# Helix and Loop Contacts on a Phage Tail Protein: A Worked Example

The surface considered here is a shallow, mixed patch on a phage tail protein from Burkholderiaceae. A loop carrying both positive and negative charge lies along one side, a threonine- and serine-rich strand crosses the middle, and loops with small greasy side chains complete it. A binder for such a surface must satisfy charge, polarity and hydrophobic contact within a small area. The binder was a 69-residue minibinder built from three helices.

All structures and outcomes described here were computed from modelled interfaces; none was measured in a laboratory.

Target sequence: MTNPIFPADPKQDSKYYEVELEDPTLRTNMEGGYVVTRPKHTRKPRRTFKSGCTSITTDQRKVLENFYDLVRGGSVIFDWTDPVTGTVFQVRFKEKISFKYTGVGTAQLWDVTFTLEQA

Starting binder sequence: SYERRRARMFREARRRLEALAPKVARARKRGHPNIEEIEAAYRLARKKVEEGESPEAAENLIDMVEKLL

Folding the sequences together gives this model.
Amino acid sequence: MTNPIFPADPKQDSKYYEVELEDPTLRTNMEGGYVVTRPKHTRKPRRTFKSGCTSITTDQRKVLENFYDLVRGGSVIFDWTDPVTGTVFQVRFKEKISFKYTGVGTAQLWDVTFTLEQA
Amino acid sequence: SYERRRARMFREARRRLEALAPKVARARKRGHPNIEEIEAAYRLARKKVEEGESPEAAENLIDMVEKLL
């Protein structure tokens, strides 16, 4: 296995978890307003995932930032474990990774969210 | 199953918080140098367990309390 592996720590929080399936239908609009449809692909529909982590430390934030840099954002395919199903997918980041400061008192804490697309 | 795994995580978080409560109280009494951060993390961990939405956040915060003690 030569792919980078998404960090197991910090743990992903299922409250951010969303999955979207690719529309497998190729649609062609015809004159007269009707639509001709057929399968886009012979392969299974690909998935887009949303996930994130809640109440992570600044050190844990740095782990995720370093990983984002390692894969050059959306450039490098990596192995990611789905936090709900346990299935390992080959994915890349679809968009920016986002960190929100959620610290309390002197505790520096962050929430993070990100979107992945199946390779 | 996923739902059973979450239920186990919340049960474990509750157990760890109960064990931590006297340690946090003792840290307050002794004037622990990190007491404000310890108590903030402890209270937030309890809130996360009570909300029942994020066992992972509760676990992260409990780990933080243990590390600071």
């Amino acid at each position: 296995m030569t792919n980078p592996i998404f960090p197991a720590d910090p743990k992903q929080d299922s409250k951010y978890y969303e999955v979207e399936l690719e529309d497998p239908t190729l649609r062609t609009n015809m004159e007269g307003g009707y639509v001709v449809t057929r399968p886009k692909h012979t392969r299974k529909p690909r998935r887009t995932f949303k996930s994130g982590c809640t109440s992570i430390t600044t050190d844990q934030r740095k782990v995720l930032e370093n990983f984002y840099d390692l894969v050059r954002g959306g450039s490098v395919i990596f192995d990611w474990t789905d936090p709900v199903t346990g299935t390992v997918f080959q994915v890349r980041f679809k968009e920016k990774i986002s960190f929100k400061y959620t610290g309390v008192g002197t505790a520096q804490l962050w929430d993070v969210t990100f979107t992945l697309e199946q390779a | 199953s996923y739902e059973r795994r979450r239920a186990r995580m919340f049960r474990e978080a509750r157990r760890r918080l109960e064990a931590l409560a006297p340690k946090v109280a003792r840290a307050r009494k002794r004037g622990h140098p990190n007491i404000e951060e310890i108590e903030a993390a402890y209270r937030l961990a309890r809130k996360k367990v009570e909300e029942g939405e994020s066992p992972e956040a509760a676990e992260n915060l409990i780990d933080m309390v243990e590390k600071l003690l």

On the target, the charged loop runs from Lys11 to Lys15 and includes Asp13 and Ser14. The strand contributes Thr54, Ser55 and Ile56, with Thr57 and Gln60 just beyond. Pro83, Val84, Val104, Thr106, Ala107 and Leu109 supply most of the remaining surface. For the starting binder, the model gave no reliable placement on the target, so its contacts could not be stated. It served as the first reference.

## 1. E50A in helix 2

The first candidate replaced Glu50, near the end of the binder's second helix, with alanine. This substitution removed a negative charge and most of the side chain. With the reference not reliably placed, no contact could be assigned to Glu50.

Following E50A, binding to the target was predicted to be essentially unaltered, and the reference was kept. Ala50 had no dependable contact either, so the model offered no structural reason for the result.

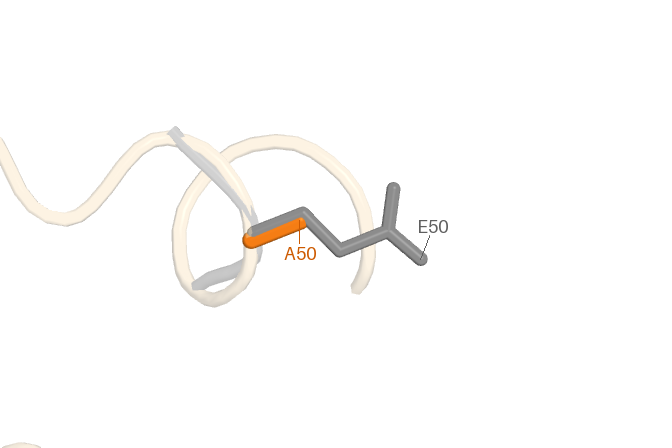
Close-up of E50A, with the old side chain in gray and the new one in orange; target residues are blue in these views, but none is close enough to be drawn here. These views use one predicted model apiece and draw its polar contacts as dashes; the discussion ignores those that don't recur across predictions.

## 2. E37D in helix 2

The next candidate shortened an acidic side chain in the binder's second helix, replacing Glu37 with aspartate. The charge stayed the same while the reach decreased. Again, the old residue had no contact that could be trusted.

Owing to E37D, the complex was predicted to be neither strengthened nor weakened to any clear degree. The reference did not change. Asp37 gained no dependable contact, and the retained charge may be why so little changed.

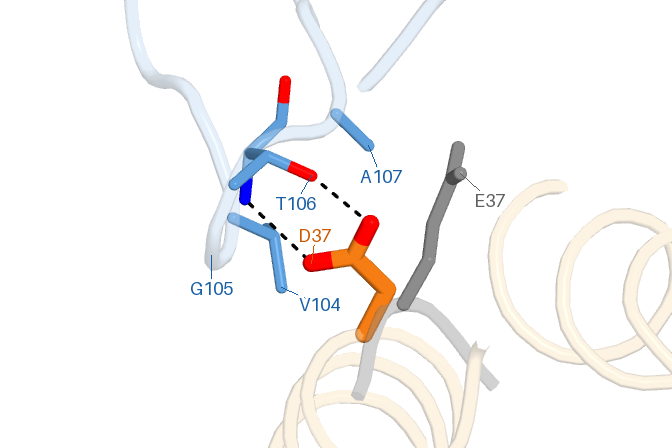
Close-up of E37D beside the target's Val104, Gly105, Thr106 and Ala107.

## 3. N60D in helix 3

Asn60 sits in the binder's third helix. The substitution to aspartate kept the size nearly constant but exchanged a neutral amide for a negative charge. The contacts of Asn60 were still undefined in the reference.

Introducing N60D was predicted to lower binding to the target, and the candidate was set aside. Asp60 was not reliably placed, so the contacts did not explain the loss. The added charge is the obvious suspect, but only that.

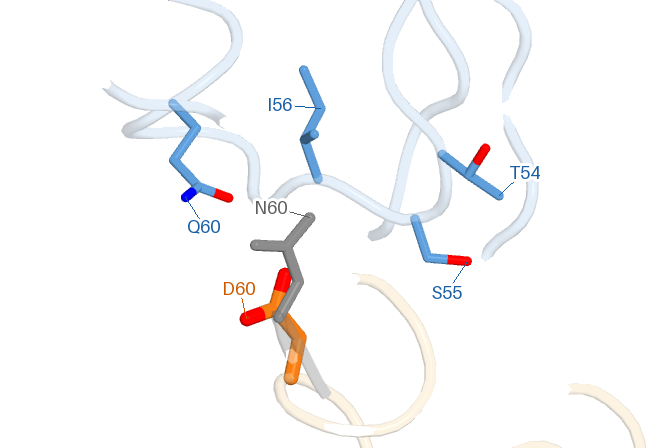
Close-up of N60D beside the target's Thr54, Ser55, Ile56 and Gln60.

## 4. Y2L in helix 1

Tyr2 lies at the very start of the binder's first helix. Replacing it with leucine removed an aromatic ring and its hydroxyl while keeping a hydrophobic side chain. No contact of Tyr2 was yet established.

Following Y2L, binding to the target was predicted to be about the same, so the reference stood. Leu2 was no better placed than the tyrosine had been, and the model could not show what either side chain did at the surface.

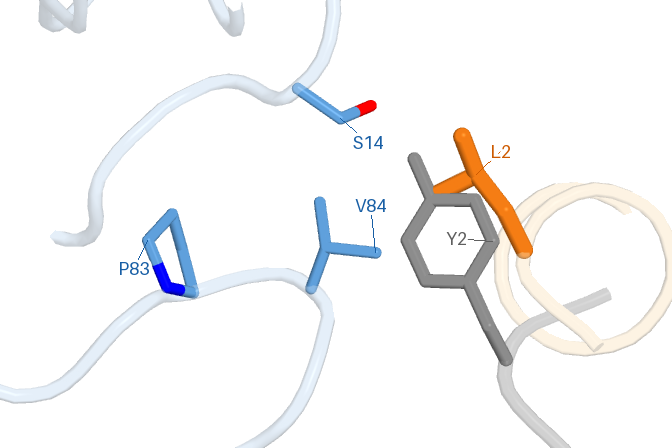
Close-up of Y2L, made on the starting binder, beside the target's Ser14, Pro83 and Val84.

## 5. K48R in helix 2

This candidate exchanged one positively charged side chain for another, replacing Lys48 in the binder's second helix with the bulkier arginine. Lys48 had no contact that could be relied upon.

Owing to K48R, the complex was predicted to remain much as before, and the reference was retained. Arg48 had no dependable contact. The unchanged charge is consistent with the small effect, although the uncertain placement limits what can be concluded.

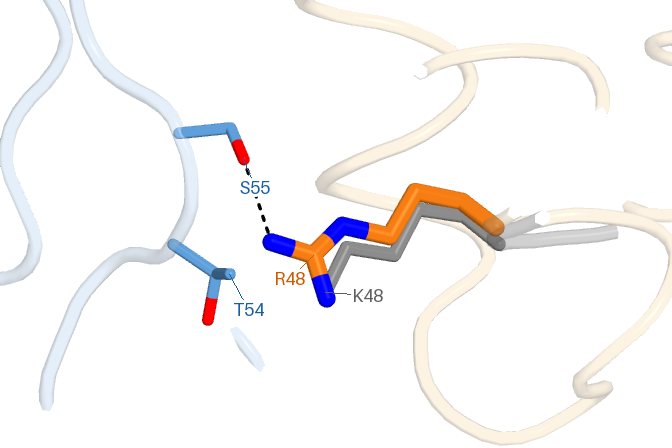
Close-up of K48R beside the target's Thr54 and Ser55.

## 6. S54V in the loop before helix 3

Ser54 occupies the loop between the binder's second and third helices. The substitution to valine replaced a small polar side chain with a larger, hydrophobic one. As before, nothing certain could be said about what the serine touched.

Introducing S54V was predicted to raise binding to the target, and this candidate became the new reference. Val54 now rested against the target's Asp13 and Lys15. A likely reason is its greater bulk, which could meet the carbon-rich part of the lysine side chain.

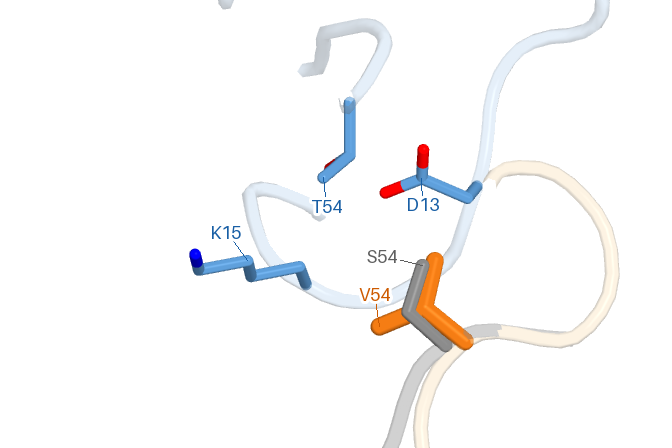
Close-up of S54V beside the target's Asp13, Lys15 and Thr54.

## 7. A41L in helix 2

With S54V carried forward, the next candidate replaced Ala41, in the middle of the binder's second helix, with leucine. In the reference, Ala41 made no lasting contact with the target.

Following A41L, binding to the target was predicted to be greatly enhanced, and the candidate became the reference. Leu41 lay against the target's Ala107 and Leu109. Elsewhere, the binder's Leu44 met Val104, and Asn60 hydrogen-bonded to Gln60 and to the backbone of Ser55. In exchange, Asn60 gave up the backbone of Thr54, a backbone hydrogen bond from Glu37 to Thr106 disappeared, and Glu59 left Lys11. The larger hydrophobic side chain probably suited this greasy part of the target.

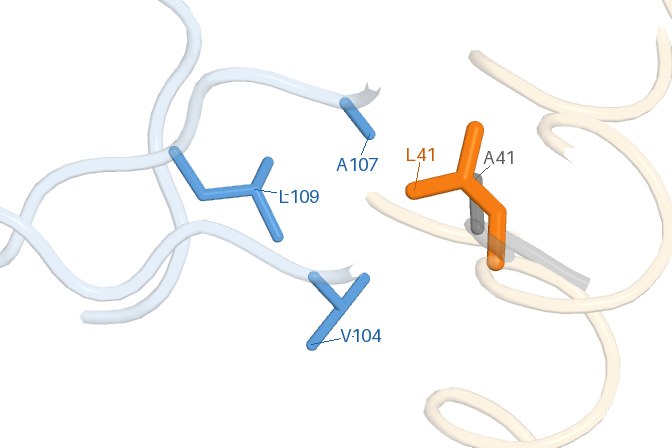
Close-up of A41L beside the target's Val104, Ala107 and Leu109.

## 8. V54E in the loop before helix 3

This candidate returned to position 54, now valine in the reference, and introduced glutamate. Val54 was in contact with the target's Asp13, Lys15 and Thr54. The substitution exchanged a hydrophobic side chain for a longer, negatively charged one.

Owing to V54E, the complex was predicted to strengthen, and the new candidate became the reference. Glu54 kept the same target neighbors. The binder's Ala40 also came to rest on Val104, and the binder's Lys48 no longer sat close to the like-charged Lys15. Attraction between Glu54 and Lys15 is a plausible reason for the gain, although Asp13 nearby carries the same charge as the glutamate.

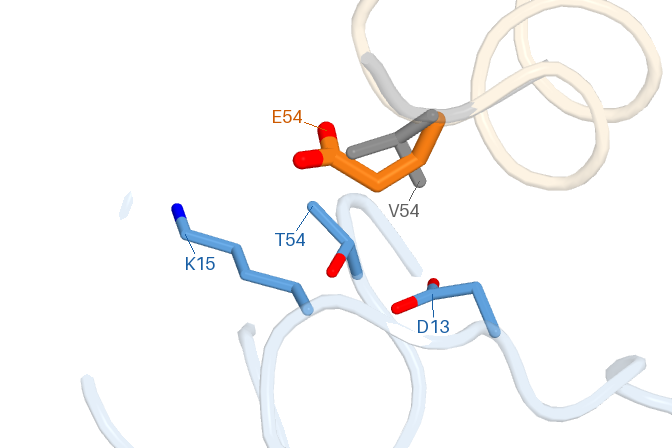
Close-up of V54E beside the target's Asp13, Lys15 and Thr54.

## 9. A57L in helix 3

Ala57 lies near the start of the binder's third helix, where it touched the target's Thr54. The candidate replaced it with leucine, the same exchange of side chains as at position 41 but on a different helix.

Introducing A57L was predicted to lower binding to the target by a large margin, so the reference was kept. The model no longer placed Leu57 reliably. The likely reason is size: a small side chain already met Thr54, and a much larger one may not have fitted there.

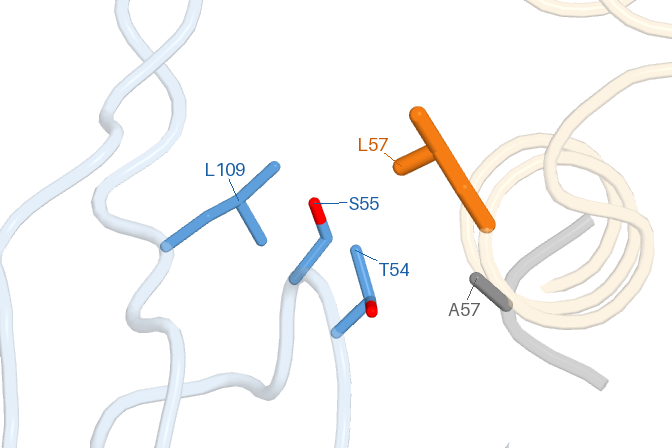
Close-up of A57L beside the target's Thr54, Ser55 and Leu109.

## 10. Y2L in helix 1

The substitution of Tyr2 by leucine was now made on the current reference, in which the tyrosine had defined contacts. It hydrogen-bonded to the target's Ser14 and lay against Val84.

Following Y2L, binding to the target was predicted to be greatly reduced, and the candidate was rejected. Leu2 kept only a marginal contact with Val84. The binder's Arg6 picked up a hydrogen bond to Ser14, but Arg5 lost its own to the backbone of Pro83. Leucine cannot hydrogen-bond through its side chain, which probably contributed to the loss.

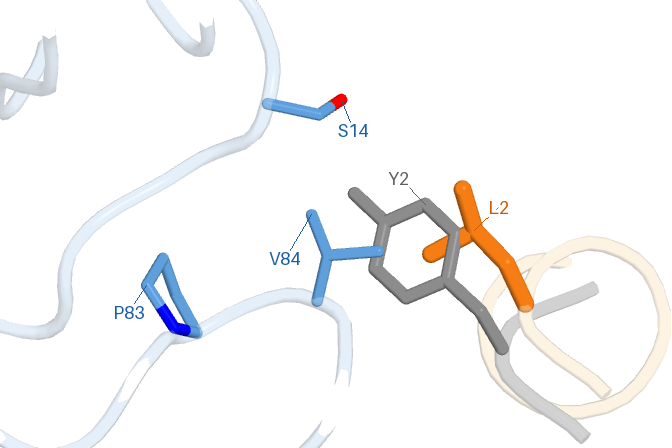
Close-up of Y2L, made on the reference carrying A41L and V54E, beside the target's Ser14, Pro83 and Val84.

## 11. Y2Q in helix 1

The next candidate placed glutamine at the same position, retaining polarity but not the aromatic ring. The reference Tyr2 still bridged Ser14 and Val84 on the target.

Owing to Y2Q, the complex was predicted to weaken severely, and the reference remained in place. Gln2 still touched Val84 and hydrogen-bonded to its backbone, but the bond to Ser14 was gone. The binder's Arg5 again lost the backbone of Pro83, and Ala40 lost Val104. Polarity alone apparently did not replace what the aromatic side chain supplied.

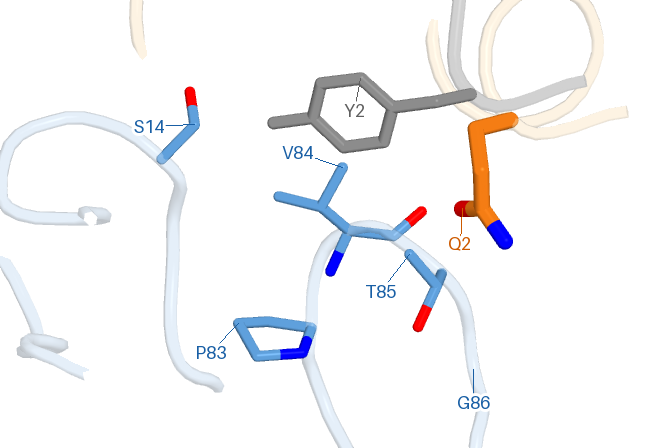
Close-up of Y2Q beside the target's Ser14, Pro83, Val84, Thr85 and Gly86.

## 12. N60Q in helix 3

Asn60, in the binder's third helix, hydrogen-bonded to the target's Gln60 and to the backbone of Ser55. The candidate replaced it with glutamine, which has the same amide group on a longer side chain.

Introducing N60Q was predicted to lower binding to the target greatly, and the candidate went no further. The binder's Gln60 kept the hydrogen bond to the target's Gln60 but lost the one to Ser55. The binder's Leu41 also lost contact with Leu109. The extra length probably suited the site poorly, since the chemical group itself was unchanged.

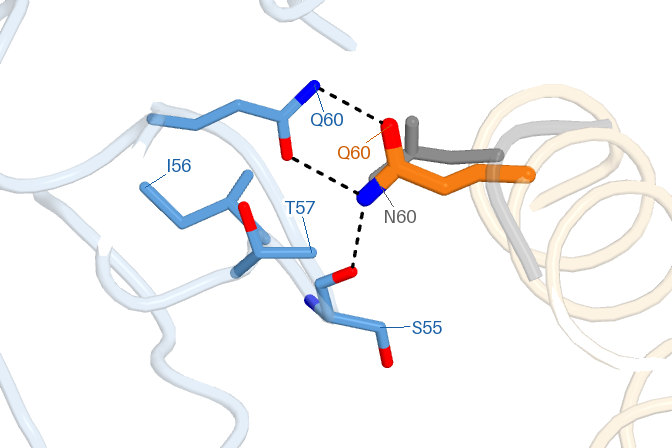
Close-up of N60Q beside the target's Ser55, Ile56, Thr57 and Gln60.

## 13. L44A in helix 2

Leu44 lies one helical turn beyond Leu41 in the binder and rested against the target's Val104. This candidate trimmed it to alanine.

Following L44A, binding to the target was predicted to be reduced, and the reference was retained. Ala44 had only a slight contact with Val104, and the binder's Lys48 came close to the like-charged Lys15. The loss of hydrophobic bulk is the simplest explanation.

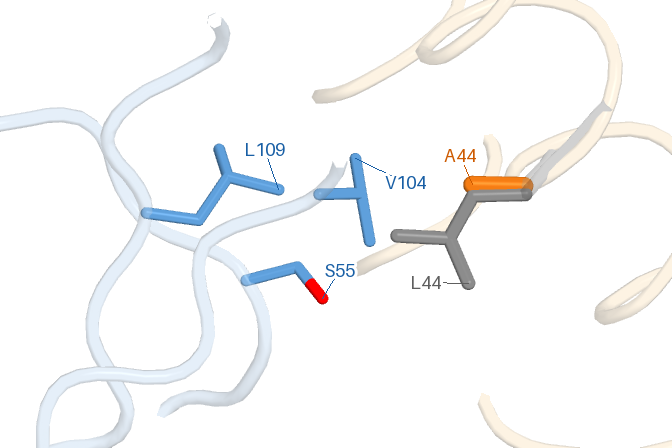
Close-up of L44A beside the target's Ser55, Val104 and Leu109.

## 14. Y2I in helix 1

Position 2 was varied once more, with isoleucine in place of tyrosine. The reference side chain still hydrogen-bonded to the target's Ser14 and touched Val84.

Owing to Y2I, the complex was predicted to be much weaker, so the substitution was not carried forward. Ile2 met Val84 and Thr85, but the bond to Ser14 was lost. So were the hydrogen bond from the binder's Arg5 to the backbone of Pro83 and the contact between Glu54 and Thr54. Hydrophobic contact without a polar group seems not to have been enough.

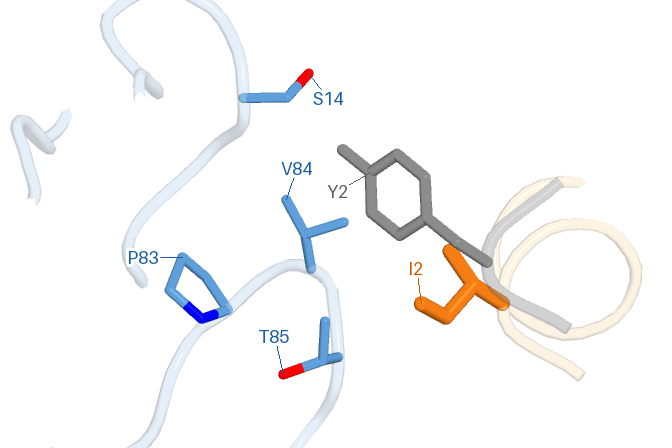
Close-up of Y2I beside the target's Ser14, Pro83, Val84 and Thr85.

## 15. E36Q in helix 2

Glu36, near the start of the binder's second helix, had only a fringe contact with the target's Thr106. The candidate replaced it with glutamine, removing the charge at nearly constant size.

Introducing E36Q was predicted to leave binding to the target about the same, and the reference did not change. Gln36 had no lasting contact. The original contact was slight, so its loss probably cost little.

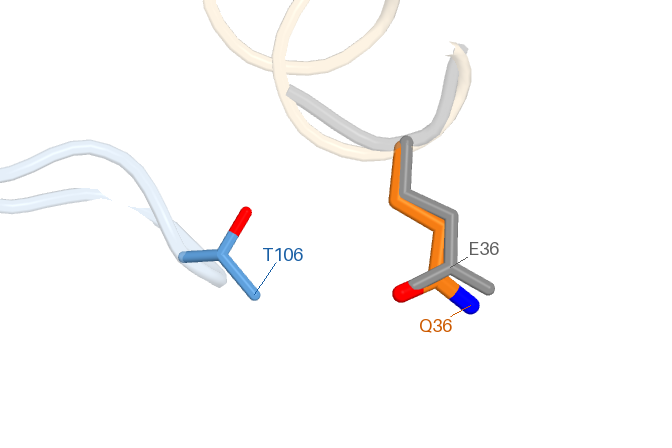
Close-up of E36Q beside the target's Thr106.

## 16. K48E in helix 2

Lys48, late in the binder's second helix, made slight contact with the target's Thr54 and Ser55. The candidate reversed its charge by introducing glutamate.

Following K48E, binding to the target was predicted to be reduced, and the reference was kept. Glu48 touched the same residues just as lightly. Nearby, the binder's Glu54 gained hydrogen bonds to Ser14 but lost Thr54 and moved close to the like-charged Asp13, while Glu56 moved away from Asp13. These changes point in both directions, so the contacts do not settle the cause.

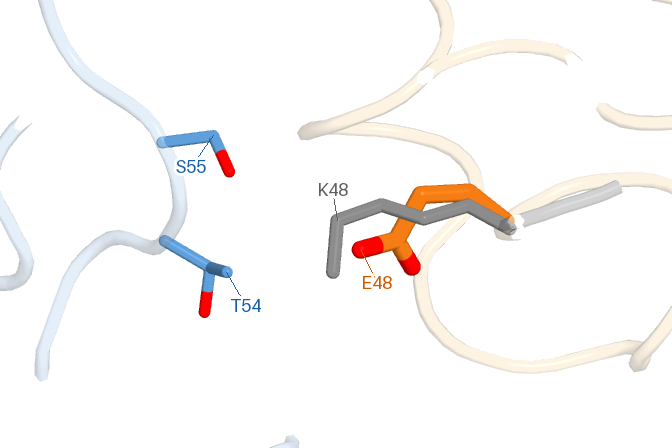
Close-up of K48E beside the target's Thr54 and Ser55.

## 17. E56Q in helix 3

Glu56, at the start of the binder's third helix, lay against the target's Lys11 and Asp13, favorably charged for the first and unfavorably for the second. The candidate made it neutral with glutamine.

Owing to E56Q, the complex was predicted to weaken greatly, and the reference stood. Gln56 kept Lys11 but left Asp13. Elsewhere, the binder's Ala40 lost Val104 and Leu41 lost Leu109. Losing the charge attraction to Lys11 probably outweighed any relief from the repulsion by Asp13.

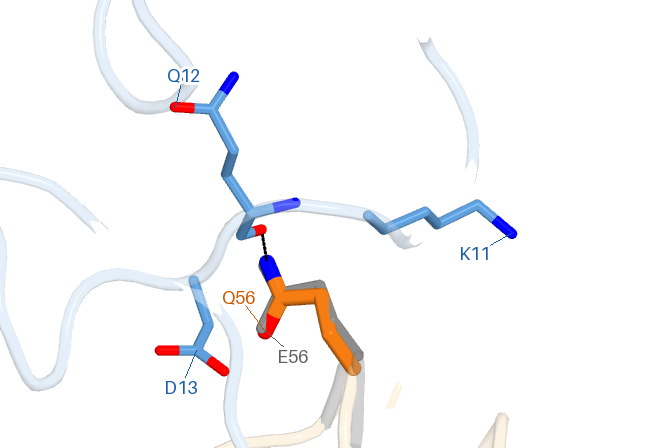
Close-up of E56Q beside the target's Lys11, Gln12 and Asp13.

## The resulting design

The best design overall was the candidate from the eighth trial, which carried A41L and glutamate at position 54 in place of the original serine. It was predicted to bind far better than the starting binder, with a well-defined placement on the target.

Final binder sequence: SYERRRARMFREARRRLEALAPKVARARKRGHPNIEEIEALYRLARKKVEEGEEPEAAENLIDMVEKLL

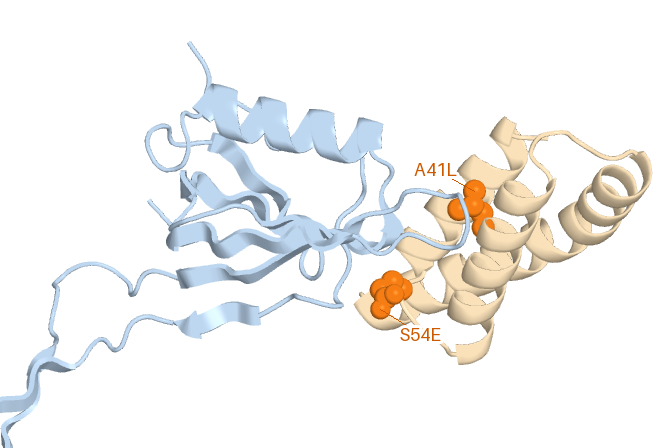
The whole final complex, with the target in pale blue, the binder in pale orange, and the side chains that differ from the start, Leu41 and Glu54, as orange spheres.

## What this target wants from a binder

The predictions favor a hydrophobic second helix against the target's Val104, Ala107 and Leu109. Leucine was favored over alanine at binder positions 41 and 44. Bulk was not welcome everywhere, however: position 57, facing Thr54, favored alanine over leucine.

At position 2, the predictions favor tyrosine, which combines an aromatic ring with a hydroxyl and met both Val84 and Ser14. Leucine, glutamine and isoleucine each lost the Ser14 bond and were all predicted to be much worse once the interface was defined. The earlier neutral result for Y2L came from a binder without a reliable placement, and so says little about this contact.

Beside the target's charged loop, acidic side chains were favored. Glutamate at position 54 was preferred to valine, which was itself preferred to serine, and Glu56 was preferred to glutamine near Lys11. Glu59, which formed a salt bridge with Lys11 in the final model, fits the same pattern but was never varied. Acid was not a general remedy, since glutamate at position 48 was predicted to be worse than lysine.

At position 60, asparagine was favored for its hydrogen bonds to the target's Gln60 and the backbone of Ser55. The longer glutamine was much worse; aspartate was also worse, though it was tried before the contacts were defined. Position 36, at the edge of the interface, appeared tolerant. The predictions therefore advise against enlarging position 57, trimming position 44, or replacing the tyrosine at position 2 with a side chain that supplies only part of its chemistry.